User: The target is the bacterial tRNA threonylcarbamoyladenosine biosynthesis protein TsaE: MATFISHSPAETELLGERWGRDATRGLVIALSGDLGAGKTQLVKGVARGLGVTVRVHSPTFTLVNEYGGGRLKLFHLDLYRLETAAQIHSAGIEEFLQPDGVAVIEWAERLEDGGWKMEDGKVRKVRINIISETERRIDYEDFGV

The starting minibinder is: QRYGFPLTEKELKDLYVDFQIYFPRNGNDEEGAEEYIRSKLSEKAFEQYMEYFEWAVEEDANR

Predicted starting complex, target first:
């Protein structure tokens, strides 16, 4: 378990950038945390670290966005609205749990609530906690090497 | 199967998720996914759904 204290959106993005530069094929970054914690800001950093040049934004009705042009493909998922195990299963997201590139999953706790075990792959589990208006505590742990 | 009208909050949420699941599995075709949802609804229910859909997309974009 490692901890990073971010004092601004820019610091959160810089952490993501470091992770993107160091990421290897097959990595899943599983993000949890409340609305406004900075999950999408961290994803923007990861994209930058991978060298993705197009603007990254949260998926909406698309569920999954795929970005090329960088060192590895980036798959960005947002599970916010999938509330039941049946919905998670129907979404067919298994292919993004062993991605041909890097996957970043917002609201990843939906997967565990639906009975999926993330530990079977190369996963960075991340929790972003709001400490104050400007501060975030970002705790993370790697599984599956 | 056809839904009634007005749609409940639960039905609106479920229909939005149905769109989200259908869309990537059916060629990322927004028009086709919309038609898939339309086929389940009366005209009035579909109008209600589209209002909810637009609100949800905007809310999701602002998260």
């Amino acid at each position: 378990m490692a901890t990073f204290i971010s004092h601004s959106p820019a610091e959160t993005e810089l952490l993501g950038e470091r992770w993107g530069r160091d990421a290897t094929r097959g990595l899943v970054i599983a993000l949890s945390g409340d609305l406004g914690a900075g999950k999408t800001q961290l994803v923007k950093g990861v994209a930058r670290g991978l060298g993705v040049t197009v603007r990254v934004h949260s998926p909406t009705f698309t569920l999954v966005n795929e970005y090329g042009g960088g060192r590895l493909k980036l798959f960005h998922l947002d599970l916010y609205r999938l509330e039941t195990a049946a919905q998670i299963h129907s979404a067919g997201i298994e292919e993004f749990l062993q991605p041909d590139g890097v996957a970043v999953i917002e609201w990843a706790e939906r997967l565990e609530d639906g009975g999926w075990k993330m530990e079977d792959g190369k996963v960075r589990k991340v929790r972003i906690n709001i400490i104050s208006e400007t501060e975030r505590r970002i705790d993370y742990e790697d599984f599956g090497v | 199967q056809r839904y009634g009208f007005p749609l409940t909050e639960k039905e609106l949420k479920d229909l939005y998720v149905d769109f989200q699941i259908y869309f990537p599995r059916n060629g990322n075709d927004e028009e086709g996914a919309e038609e898939y949802i339309r086929s389940k609804l009366s005209e009035k229910a579909f109008e209600q759904y589209m209002e909810y859909f637009e609100w949800a997309v905007e809310e999701d974009a602002n998260r």

Where do they meet?

Reply: The structures and binding effects are all model predictions, so experiments could show something different. The site centers on TsaE's loop residue F61, surrounded by binder residues Y16, F19, Q20 and F23 in helix 1, E30 in helix 2, and F53 and V57 in helix 3. Binder D60 and R63 form salt bridges with target R81 and D78, respectively, while helix 1 also meets target Q87, S90 and A91. Each design is compared with the best so far, the reference.

User: What does D60N+A61L do to the binder?

Reply: Computed binding goes down sharply. In helix 3, N60 lacks the charge that pairs D60 with target R81, and L61 adds bulk where alanine grazes target T60. Either could be responsible, and no reliable bound structure emerges.

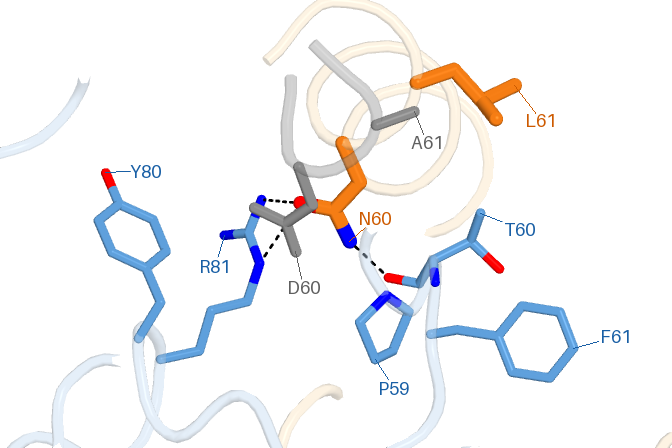
D60N+A61L near target T60 and R81, with old side chains gray, new ones orange and target residues blue. Dashes in these pictures mark polar contacts in a single prediction; only those that persist from model to model count as bonds in the text.

User: What about V57A?

Reply: This mutation is expected to reduce affinity. Binder V57 rests against target F61, and alanine probably covers less of the ring, though its placement is uncertain.

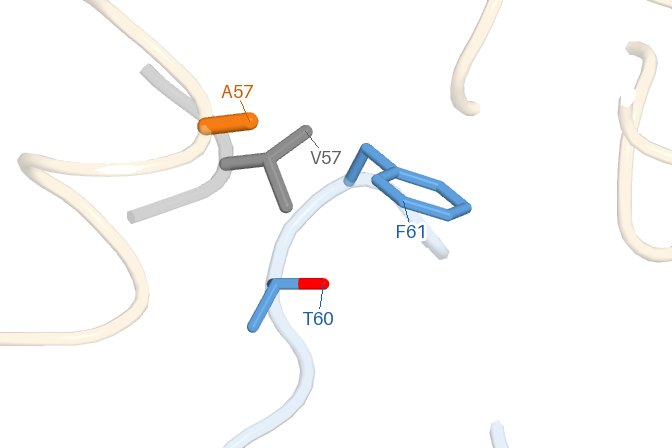
V57A beside target T60 and F61.

User: And Q20L?

Reply: Computed binding is about unchanged, so the reference stays. Leucine gives up glutamine's hydrogen bond to the target T60 backbone, keeps touching target F61 and reaches target R81. Binder Y16 loses its hold on target F61, so gains and losses may cancel.

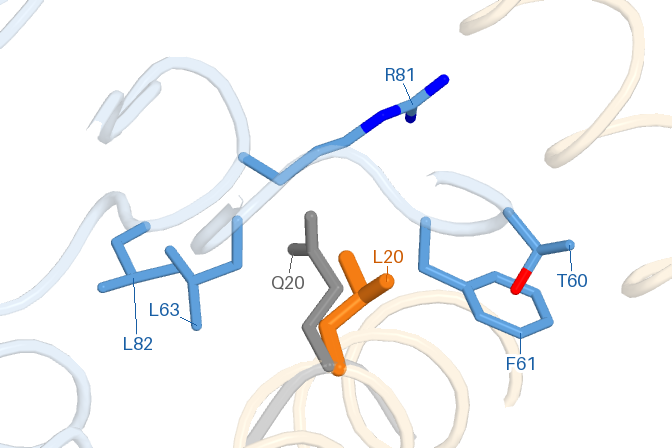
Q20L among target T60, F61 and R81.

User: How does Q20A+Y49F+W55Y+V57A fare?

Reply: It is computed to be strongly unfavorable, with no dependable pose. Binder Q20 and V57 both shrink, plausibly uncovering target F61. Binder Y49 and W55, in helix 3, have little or no target contact, but their mutations may also contribute.

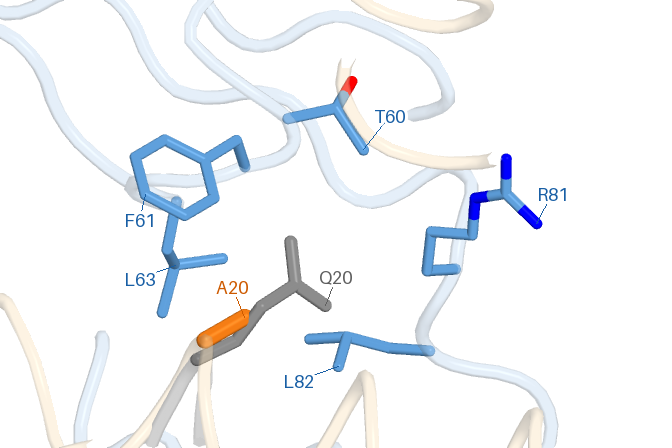
Q20A with target T60, F61 and R81.

User: What happens with A56E+E59A?

Reply: Computed binding drops steeply. Both helix 3 positions only brush target R81 in the reference, and the variant cannot be placed reliably, so the contacts don't explain the cost of moving the negative charge.

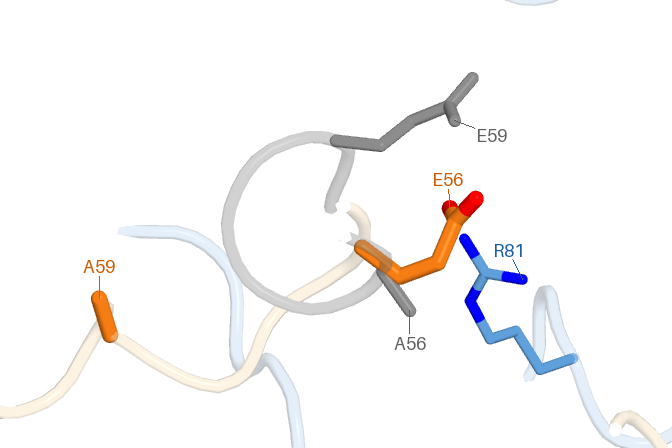
A56E+E59A near target R81, overlaid on the reference pose.

User: And Y16W+R25Q+E30F+A61H?

Reply: This design is expected to reduce affinity greatly. Binder Y16 and R25 normally hydrogen-bond to the target backbone at F61 and S90, while binder E30 meets target F61 and A61 skims target T60. The replacements may break those bonds or crowd the loop, but their arrangement is unresolved.

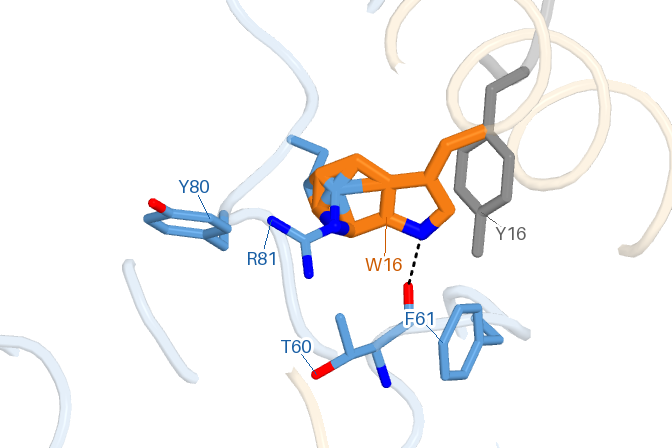
Y16W beside target F61, Y80 and R81.

User: What does F19L do?

Reply: It is computed to be highly unfavorable. Binder F19 lies against target F61, and with leucine no convincing complex forms. Since leucine is also hydrophobic, the ring's size and flat shape probably matter.

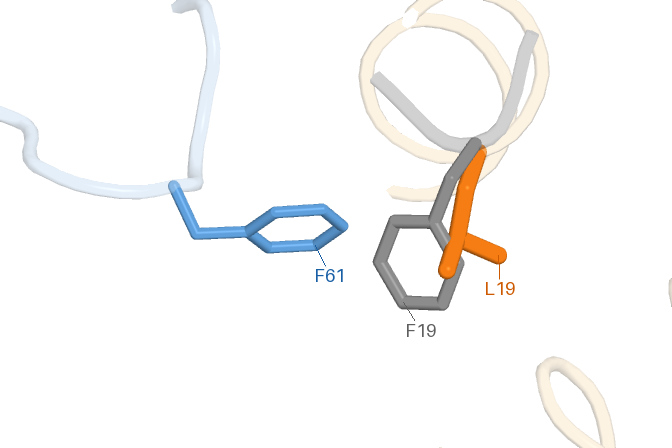
F19L next to target F61.

User: How about Q20R+R25Y+F53V+A56E?

Reply: Computed binding goes far down, leaving the pose uncertain. Binder Q20 and F53 both line target F61: valine offers less surface, and R20 might repel target R81. The design also replaces R25, which bonds to target S90, and adds charge at position 56, so no single cause stands out.

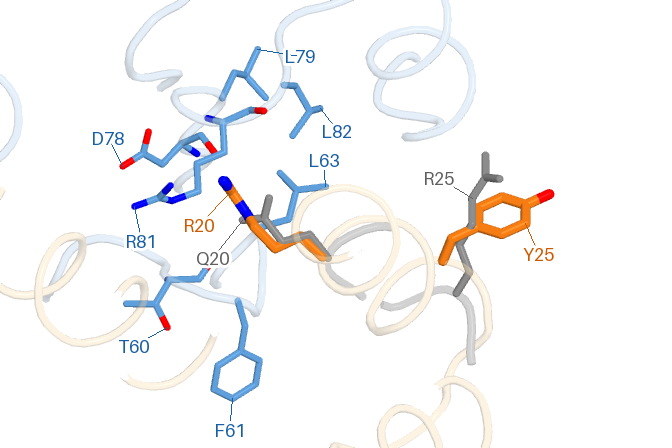
R25Y+Q20R on the reference pose, with target F61, D78 and R81.

User: And F23L+A56E?

Reply: The pair is expected to reduce affinity. Binder F23 covers target F61 and T62, which leucine may do less well. Without a trustworthy pose or separate mutations, that cannot be distinguished from adding glutamate near target R81.

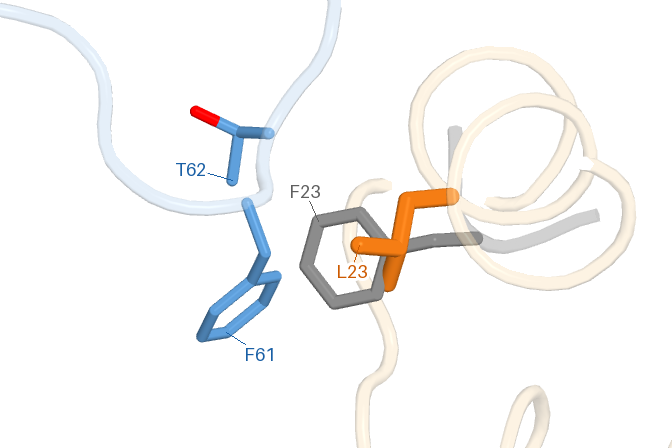
F23L beside target F61 and T62.

User: What comes of Y16A+F19N+V57I+D60A?

Reply: Computed binding falls a long way. The binder loses two rings around target F61, reshapes a third neighbor at position 57, and drops the acid paired with target R81. The new contacts are unclear, but both packing and charge pairing likely suffer.

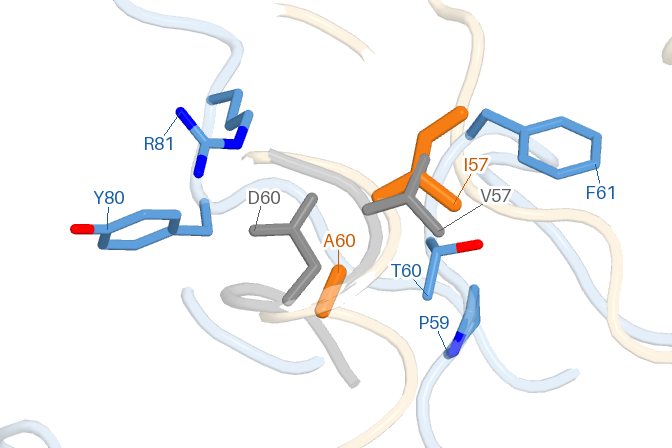
D60A+V57I on the reference pose, near target T60, F61 and R81.

User: What about F23T+R25N+F53W+A56Q?

Reply: It is computed to be very unfavorable, with no settled binding mode. Around target F61, one binder ring disappears and another grows, perhaps spoiling the fit. N25 may be too short to reach the target S90 backbone, and Q56 adds bulk near target R81.

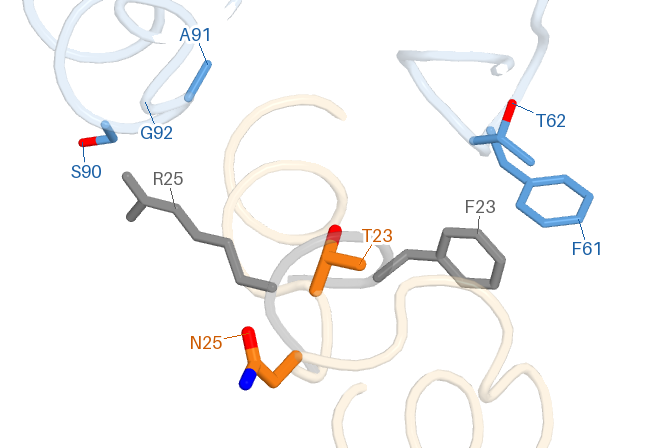
F23T+R25N superimposed on the reference pose, with target F61, T62 and S90.

User: And Q20F+R25Y+A56Y+R63Y?

Reply: A large reduction in affinity is expected. The binder's terminal R63 lies against target L35 and Y80 and pairs with target D78, a salt bridge tyrosine cannot make. The other rings replace two hydrogen-bonding residues and a small alanine, and where they settle is uncertain.

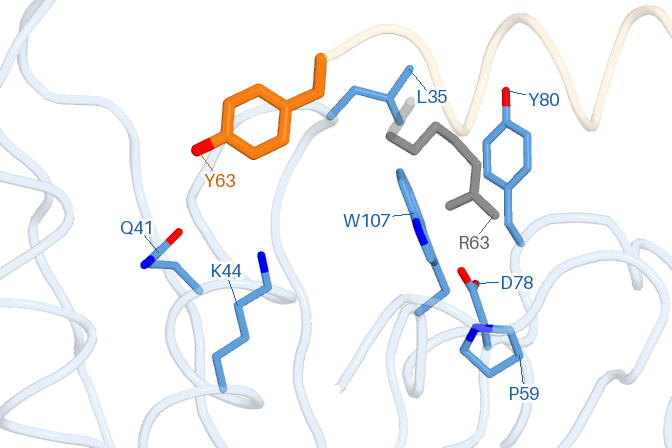
R63Y on the reference pose, among target L35, D78 and Y80.

User: How does Q20L+E47A do?

Reply: Computed binding goes up, and this becomes the reference. L20 again trades the bond to target T60 for packing against target R81, and binder N28 now meets target H57. Since Q20L alone is neutral, E47A appears to make the difference. That helix 3 position has no lasting target contact before or after, so the effect may be indirect, perhaps through alanine's preference for helices.

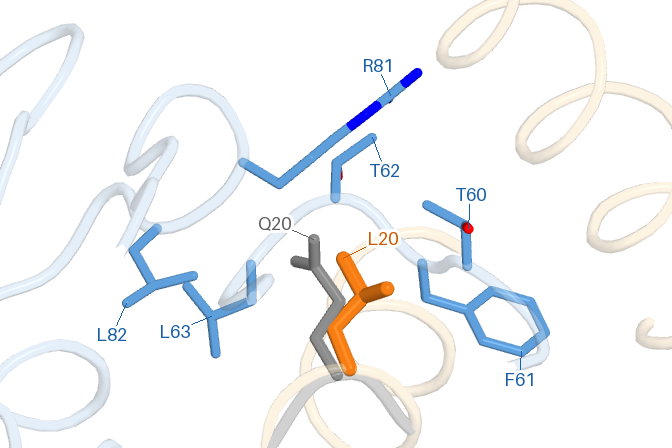
Q20L with target F61, L63 and R81.

User: From there, what does Y16F+F19I+L20M+R63M do?

Reply: It is computed to be strongly unfavorable and yields no reliable pose. Methionine cannot keep R63's salt bridge to target D78, and F19I removes a ring from target F61, echoing F19L. Changing Y16 and L20 may also disturb packing against target R81.

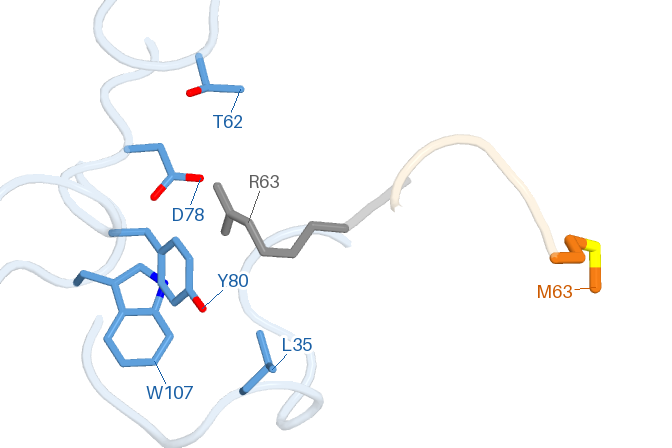
R63M overlaid on the reference pose, near target L35, D78 and Y80.

User: And L20V+F53Y+E59M+R63A?

Reply: Computed binding goes down heavily. Alanine cannot pair with target D78, M59 removes an acid near target R81, and V20 and Y53 alter two neighbors of target F61. Any of these could matter, and the new geometry is undetermined.

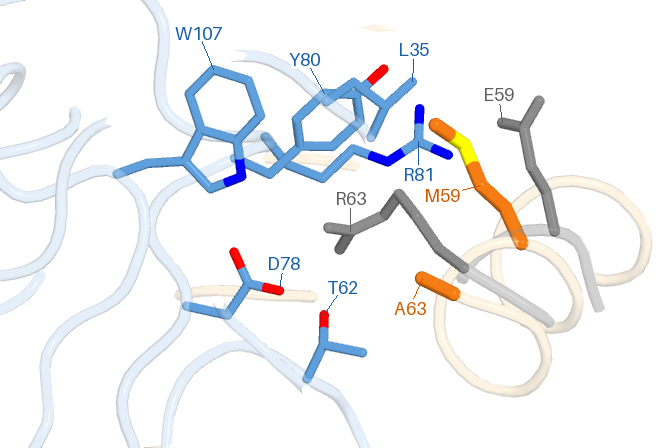
R63A+E59M on the reference pose, with target D78, Y80 and R81.

User: What about V17A+P24F+N26H+S42T?

Reply: This design is expected to enhance affinity, and all four mutations carry forward. In helix 1, P24 hardly reaches target V64, whereas F24 nestles against target L63, V64, I93 and F96. A17 keeps valine's contact with target Q87 but loses target R81 and L82. Binder loop positions 26 and 42 make no persistent contact either way. Covering the hydrophobic patch is a plausible explanation, though no design isolates P24F.

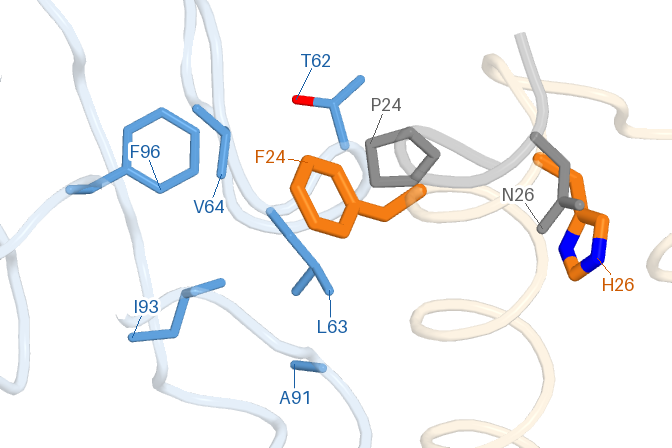
P24F+N26H with target L63, V64, I93 and F96.

User: What does R2K+V57A do on this background?

Reply: Computed binding holds roughly level, so neither mutation is kept. Binder loop position 2 stays off the interface, and A57 still touches target F61. V57A is computed to be unfavorable in the starting design, so the broader interface may now cushion it, although R2K could play a part.

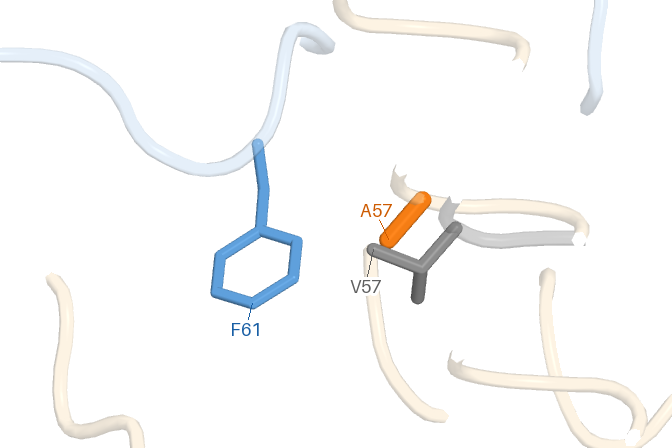
V57A beside target F61.

User: And W55A?

Reply: It is computed to be favorable and joins the reference. Neither side chain at this helix 3 position steadily touches the target. Elsewhere, binder E59 gains a salt bridge with target R81 and E30 regains target F61, while binder Y16, F23 and F24 lose some packing. Removing the bulky ring may let the helix settle differently.

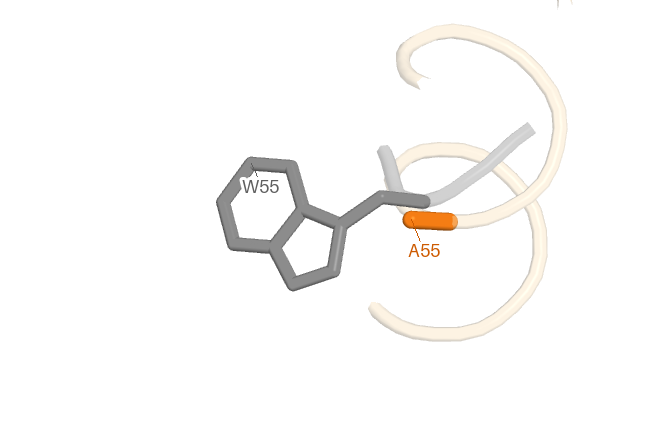
W55A, with no target residue close enough to draw.

User: Which design is best overall?

Reply: It carries V17A+Q20L+P24F+N26H+S42T+E47A+W55A, and its predicted binding is far better than the start's, with a confidently modelled interface.

Its sequence is: QRYGFPLTEKELKDLYADFLIYFFRHGNDEEGAEEYIRSKLTEKAFAQYMEYFEAAVEEDANR

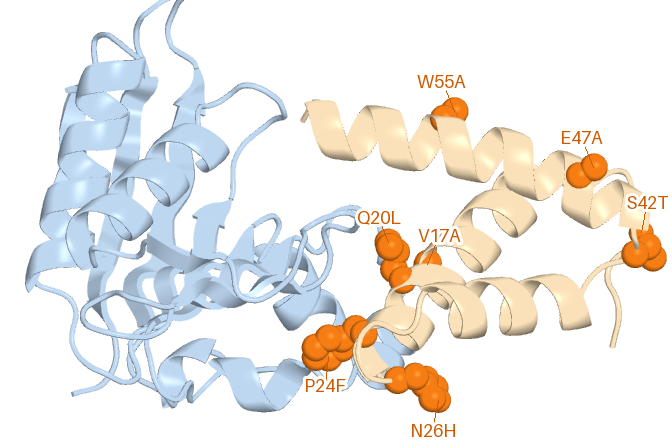
The whole final complex, with the target pale blue, the binder pale orange and side chains that differ from the start as orange spheres.

User: What does this target want from a binder?

Reply: The predictions favor a close, mostly hydrophobic enclosure for target F61, built from binder F19, F23 and F53 with aliphatic L20 and V57. The case for a ring is clearest at position 19, while position 57 tolerates alanine in one background but not another. The favored designs also extend helix 1's nonpolar face, with F24 against target V64 and F96, alongside I21 against target L82 and A91.

Around that core, the best model pairs complementary charges: binder E59 and D60 with target R81, binder R63 with target D78, and binder K13 with target E83. Binder D14 and R25 add hydrogen bonds to target Q87 and the target G92 backbone. Off the interface, alanine is favored at binder positions 47 and 55.

The predictions argue against swapping F19 for leucine. They also disfavor designs that replace F23 or F53, neutralize D60 or R63, or enlarge A56, though those warnings rest on combined mutations.